Scientist: The target is a heme-binding protein with this sequence: MREPLSYEIAHGAALAALEAGRAEGHKVCAVVVNRSGVTKVLLSDDGVGLLGVETARRKAYTSAVSGVPTAKFAAFAASPQMEVAPPHLVDANLLPVAGGVPIVTADGEVIGAIGVGGADDTTDDRIAHQARESVAKIVA

The starting design is a 69-residue minibinder: MITLKEINEIKDAAFDVMASKLTPKEKIAKLERFISILEANPPNEELILTRNIAKQFLQFAKNALAREQ

A model of the two together, with the target as the first chain:
């Protein structure tokens, strides 16, 4: 099986997320998954609770399988046509909450995703984008 | 030939259509156009994924239209 998301890139992105969180005064968990949703790296800062860890995992999963940031997925999930069958009731691993972003090569290939949990949704999302940007040029 | 970046742009647009305040009929029209563009190109893994997403979104919009009637 082809696996373009190396351990080294996944670890670098996760570490960057923890550093960005600490720079804002937040302790976060970062989970990086490959395109299949398989966890490559999970880094949990000291004191992050189970909810922060679990949401980070599900945000990474959601972004990897959808190919979009979870903030965009959340907007879709909240739309009126999804009222009867919200996607996260069909697949319990989906989490329509901001804080997950896809890792995309310069050519446009989605190779995985990073999810951040432990702060509020807006802060998690900002940290996840910063972490993705820290490795964007390397994943060319 | 459609690039991966163009396929991703269509995927982003499909999510934006679904989240918009467009009517179900307007959403259907846009999604059918996206699917037509994708189907006019040689398939690759990302194209197939994006087409399947757009087809699922099209069905959601059709279901919403049916509930209005």
């Amino acid at each position: 099986m082809r696996e373009p998301l190396s351990y080294e890139i996944a670890h670098g992105a996760a570490l960057a997320a923890l550093e960005a969180g600490r720079a804002e005064g937040h302790k976060v968990c970062a989970v990086v998954v490959n395109r299949s949703g398989v966890t490559k790296v999970l880094l949990s800062d000291d004191g992050v609770g189970l909810l922060g860890v679990e949401t980070a995992r599900r945000k990474a999963y959601t972004s990897a399988v959808s190919g979009v940031p979870t903030a965009k997925f959340a907007a879709f999930a909240a739309s009126p046509q999804m009222e009867v069958a919200p996607p996260h009731l069909v697949d319990a691993n989906l989490l329509p909450v901001a804080g997950g972003v896809p890792i995309v090569t310069a050519d446009g290939e989605v190779i995985g995703a990073i999810g951040v949990g432990g702060a509020d949704d807006t802060t998690d999302d900002r940290i996840a984008h910063q972490a993705r940007e820290s490795v964007a040029k390397i994943v060319a | 030939m459609i690039t991966l970046k163009e396929i991703n742009e269509i995927k982003d647009a499909a999510f934006d259509v679904m989240a918009s305040k467009l009517t179900p009929k307007e959403k259907i029209a846009k999604l059918e156009r996206f699917i037509s563009i994708l189907e006019a190109n040689p398939p690759n893994e990302e194209l197939i994924l994006t087409r399947n997403i757009a087809k699922q979104f099209l069905q959601f919009a059709k279901n919403a239209l049916a509930r209005e009637q």

Where does it sit?

Colleague: Mainly its first and third helices cover a hydrophobic patch around target V68, F73, F76 and M82, and reach loops carrying R35 and A106 to V110. All structures and binding effects here are computed, not measured.

Scientist: Binder F60, in helix 3, rests against target F76 and M82. Would F60Y strengthen the grip?

Colleague: No, predicted binding stays roughly where it was, so we keep F60. Tyrosine touches the same residues, and its hydroxyl seems to add little.

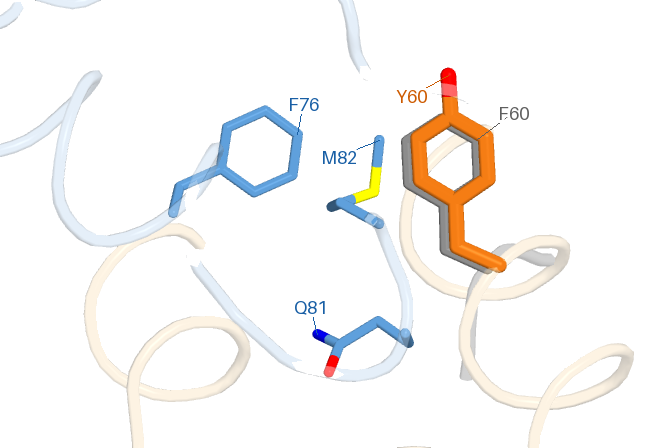
F60Y beside target F76 and M82, with the old side chain gray, the new one orange and target residues blue. Dashes in these pictures mark polar contacts in a single prediction; some don't hold up in repeat predictions, and the text doesn't count them.

Scientist: Binder K5 grazes target A106 and D107, while E46 forms a salt bridge with target R35. Does K5F+E46Y strengthen or weaken the complex?

Colleague: Neither, in the prediction, and the pair is dropped. F5 brushes target D107 and G108. Y46 meets target E109 and hydrogen-bonds to the V110 backbone, while binder E45 takes over the R35 bridge, perhaps compensating.

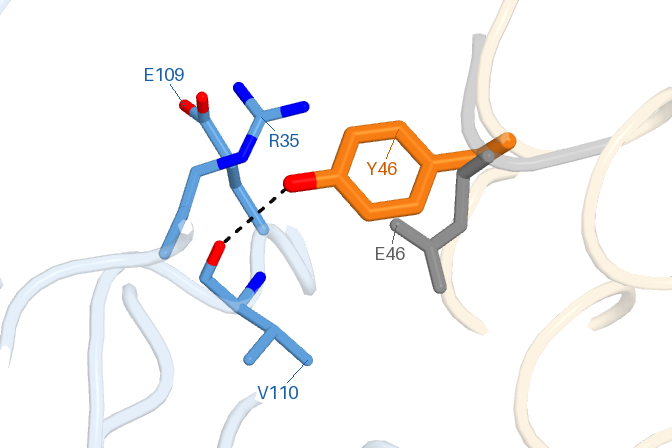
E46Y with target R35, E109 and V110.

Scientist: Binder F15, in helix 1, nestles among target V68, K72, F73 and F76. Would F15I tighten or loosen the grip?

Colleague: It is predicted to loosen it. No reliable bound arrangement emerges, but a smaller, branched side chain probably cannot fill the ring's place.

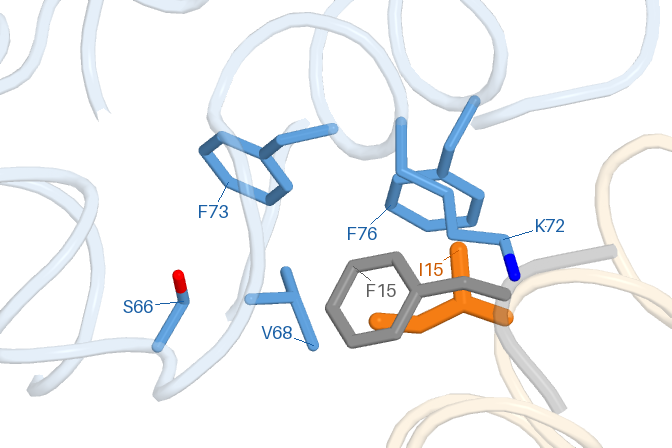
F15I among target V68, K72, F73 and F76.

Scientist: At that same patch, is binding preserved, improved or reduced following F15L?

Colleague: Predicted binding is reduced, so F15 stays. The placement is again uncertain. Leucine suits helices well, which suggests that what is missing is the large aromatic surface.

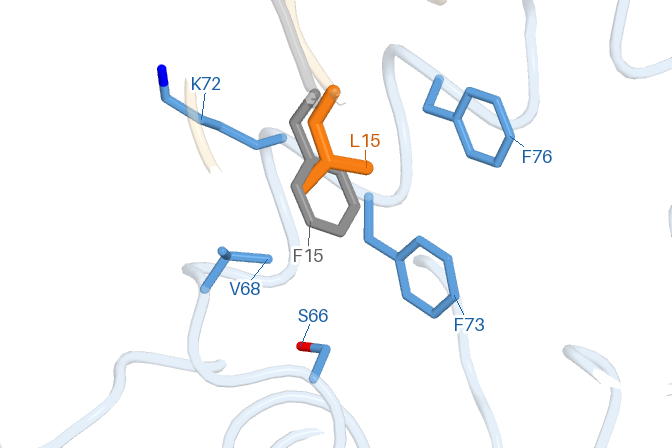
F15L among target V68, K72, F73 and F76.

Scientist: Binder L4, early in helix 1, lies against target D107, G108 and E109. What happens if we go with L4Y?

Colleague: Modelled binding improves, and this design becomes the parent sequence. Tyrosine touches the same residues, so the contacts alone don't explain the gain, though its flat ring may cover the loop better.

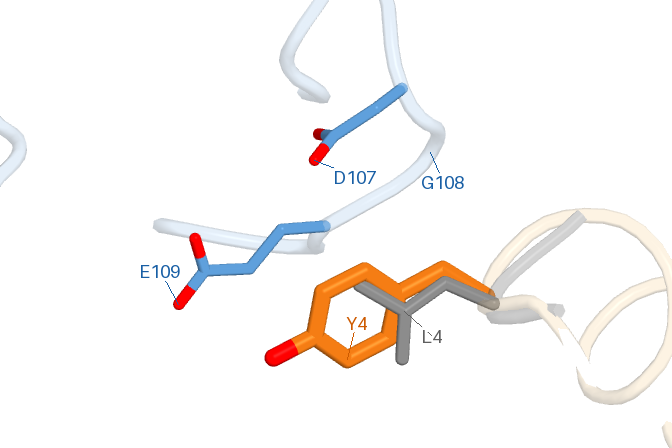
L4Y against target D107, G108 and E109.

Scientist: Binder K27, in helix 2, hydrogen-bonds to target Q81. Would K27R strengthen the hold?

Colleague: No, it weakens the predicted hold, and we keep lysine. Arginine's contacts can't be assigned with confidence. It preserves the charge, so its bulkier tip may be the difficulty.

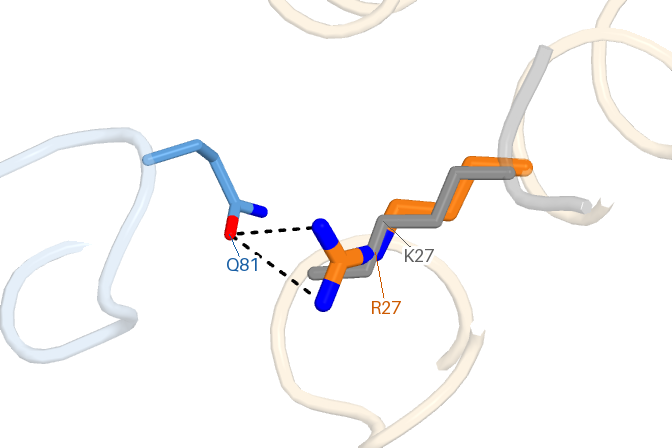
K27R near target Q81.

Scientist: Binder D12, in helix 1, leans on target K72. Does D12H strengthen or weaken the complex?

Colleague: It is expected to do neither, so D12 remains. Histidine reaches target V68 as well as K72, but losing a negative charge near that lysine may offset the extra packing.

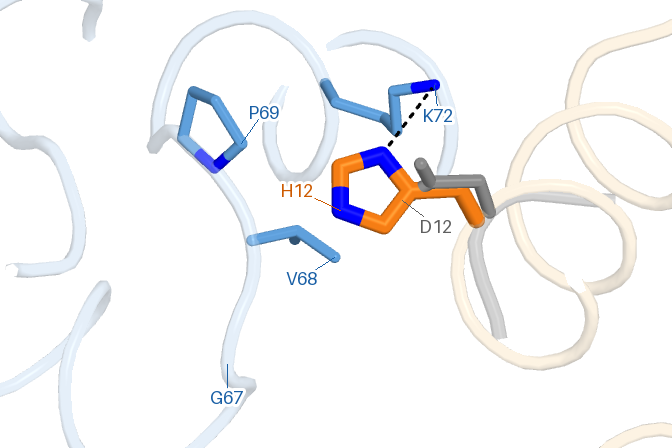
D12H with target V68 and K72.

Scientist: Binder N8 hydrogen-bonds to the target's G108 backbone, and E46 pairs with target R35. Would N8T+E46D tighten or loosen the grip?

Colleague: Loosen it greatly, by the prediction, so the parent sequence stands. There is no dependable structure. Either shorter side chain might miss its partner, and this design cannot separate them.

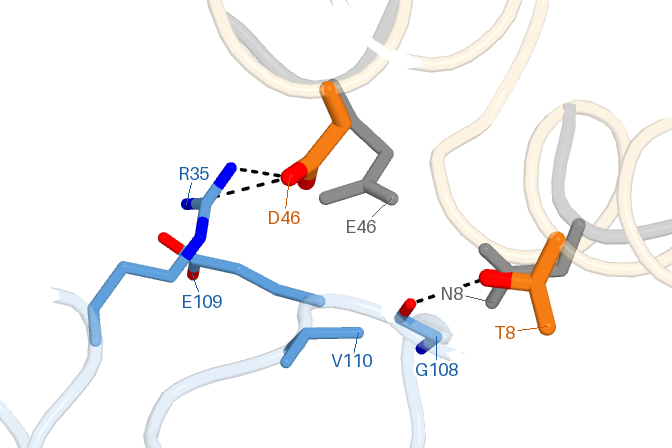
N8T+E46D with target R35, G108 and V110.

Scientist: Binder M18, in helix 1, contacts target F76 and Q81, with backbone hydrogen bonds to S79 and Q81. Is binding preserved, improved or reduced following M18L?

Colleague: Sharply reduced, as computed, and M18 stays. The new contacts are unclear, but methionine's flexible, unbranched chain may fit where a forked leucine cannot.

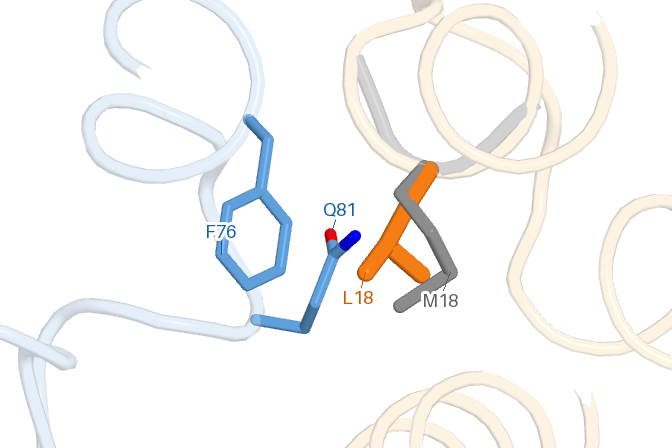
M18L beside target F76 and Q81.

Scientist: Binder K11, in helix 1, touches target G67 and V68, near the similarly positive R35. What happens with K11R?

Colleague: Predicted binding improves greatly, and the mutation joins L4Y in the parent sequence. Arginine is still near R35 but hydrogen-bonds to the target backbone at S66 and G67. Its guanidinium group is well suited to donating to backbone carbonyls, which likely explains the gain.

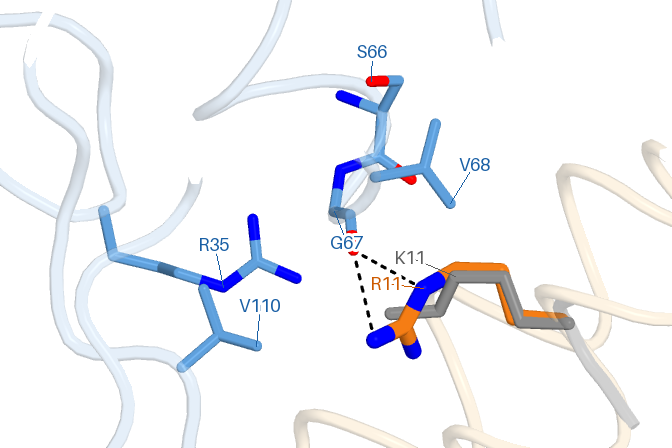
K11R with target R35, S66 and G67.

Scientist: In helix 3, binder E46 bridges to target R35 and R67 rests on target V84. Would E46D+R67K strengthen the grip?

Colleague: Yes, modelled binding strengthens, and both mutations carry forward. D46 keeps the bridge and hydrogen-bonds to the target's V110 backbone, despite the negative E109 nearby, while K67 only skims V84. Binder E45 also pairs with R35. Binder R11 is no longer close to R35 and loses its S66 bond, and binder K5 loses one to the target's A106 backbone. The new arrangement around R35 may outweigh those losses.

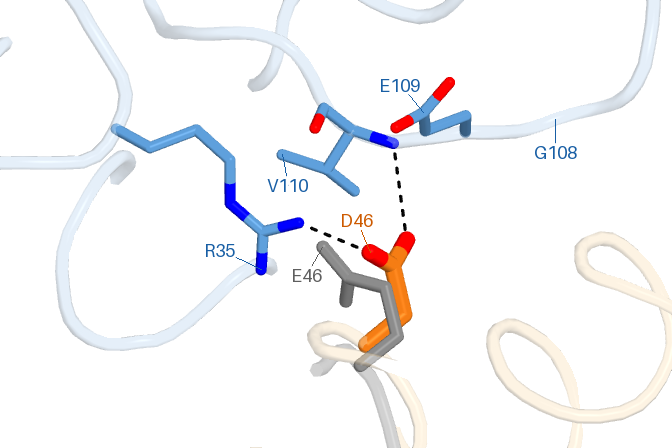
E46D with target R35, E109 and V110.

Scientist: Binder A19 touches target A75, and E45 now has that R35 bridge. Does A19L+E45Q strengthen or weaken the complex?

Colleague: It weakens the predicted complex, so neither is kept. L19 still meets A75, while Q45 lies against R35 without a salt bridge. Binder D12 gains a bridge to target K72, but K27 loses its bond to target Q81. Either the lost charge or the added bulk could be responsible.

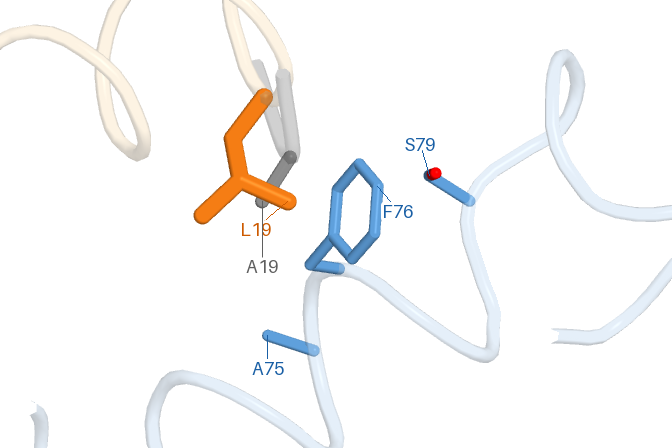
A19L near target A75, F76 and S79.

Scientist: Binder K67 has only glancing contact with target V84. Would reverting it with K67R tighten or loosen the grip?

Colleague: Neither, the prediction suggests, so K67 stays. Arginine merely brushes target Q81. That points to D46 as the useful half of E46D+R67K.

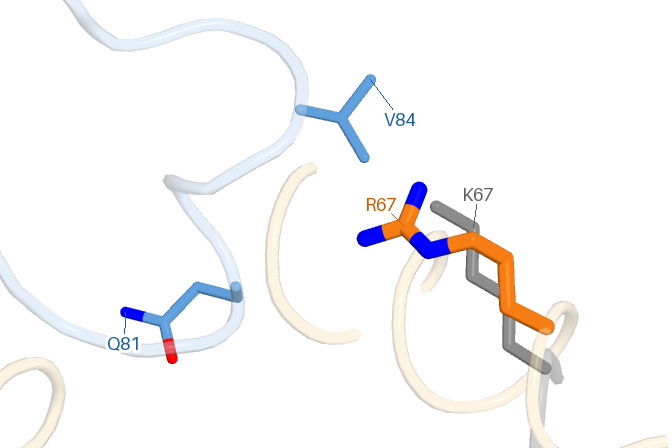
K67R with target Q81 and V84.

Scientist: Binder D46 holds target R35 and the V110 backbone. Is binding preserved, improved or reduced following D46E?

Colleague: Computed binding is reduced, and we keep D46. Glutamate retains its R35 bridge, but the V110 bond and binder E45's bridge disappear. The shorter acid seems better placed to serve both partners.

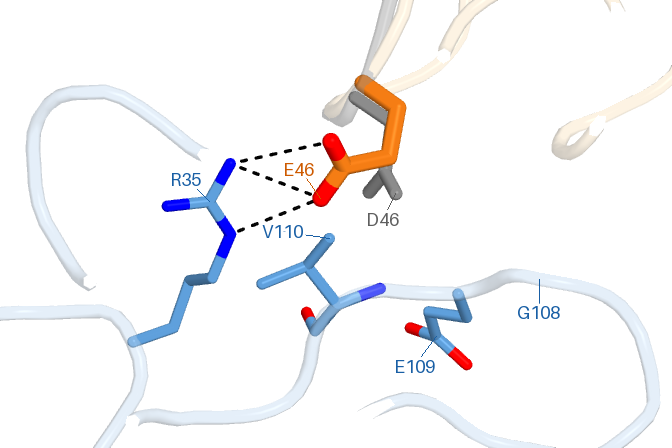
D46E with target R35, E109 and V110.

Scientist: That aspartate also sits near the negative target E109. What happens if we go with D46R?

Colleague: Predicted binding gets much weaker, so D46 remains. No trustworthy placement results, but reversing the charge probably turns attraction to target R35 into repulsion.

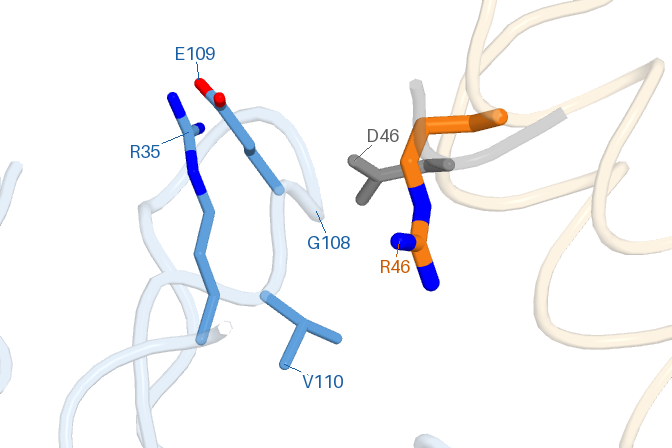
D46R with target R35, E109 and V110.

Scientist: Binder R11 bonds to the target's G67 backbone and lies against V68, while A19 meets target A75. Would R11Q+A19L strengthen the grip?

Colleague: No, the expected grip is far weaker, and the parent sequence is unchanged. The contacts are uncertain. Losing arginine's backbone bond is a plausible cause, but neither mutation appears alone.

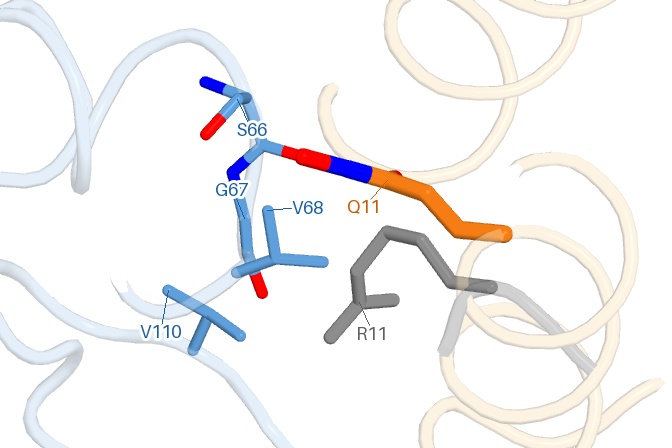
R11Q with target S66, G67 and V68.

Scientist: Which design comes out best overall?

Colleague: The one carrying L4Y+K11R+E46D+R67K, predicted to bind far better than the start: MITYKEINEIRDAAFDVMASKLTPKEKIAKLERFISILEANPPNEDLILTRNIAKQFLQFAKNALAKEQ

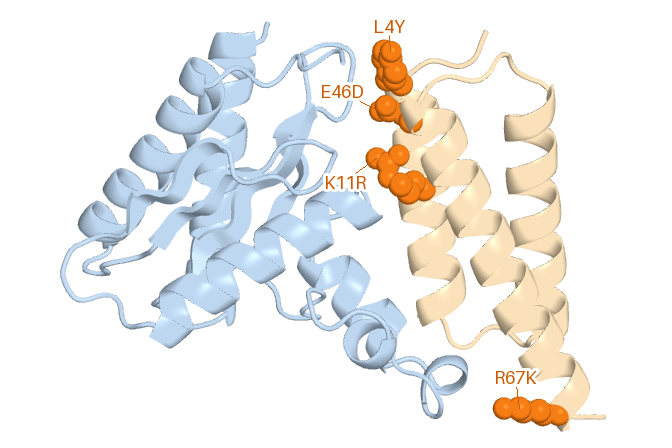
The final complex, with the target pale blue, the binder pale orange and side chains that differ from the start as orange spheres.

Scientist: So what does this target want from a binder?

Colleague: On the hydrophobic patch around target F76, the predictions favor the binder's aromatic F15 and flexible M18, with F57 and F60 alongside. At the loops they favor tyrosine at binder position 4 against target D107 to E109, arginine at 11 for the G67 backbone, and a short acid at 46 for R35 and the V110 backbone. Lysine at 27 suits target Q81. Binder N8, A19 and E45 look worth keeping, though that evidence comes only from paired mutations, while positions 12, 60 and 67 tolerate the alternatives tried.

The predictions argue against a positive charge at 46, branched aliphatic side chains at 15, leucine at 18 and arginine at 27. At these positions, even a chemically similar side chain can cost modelled affinity if its length or shape differs.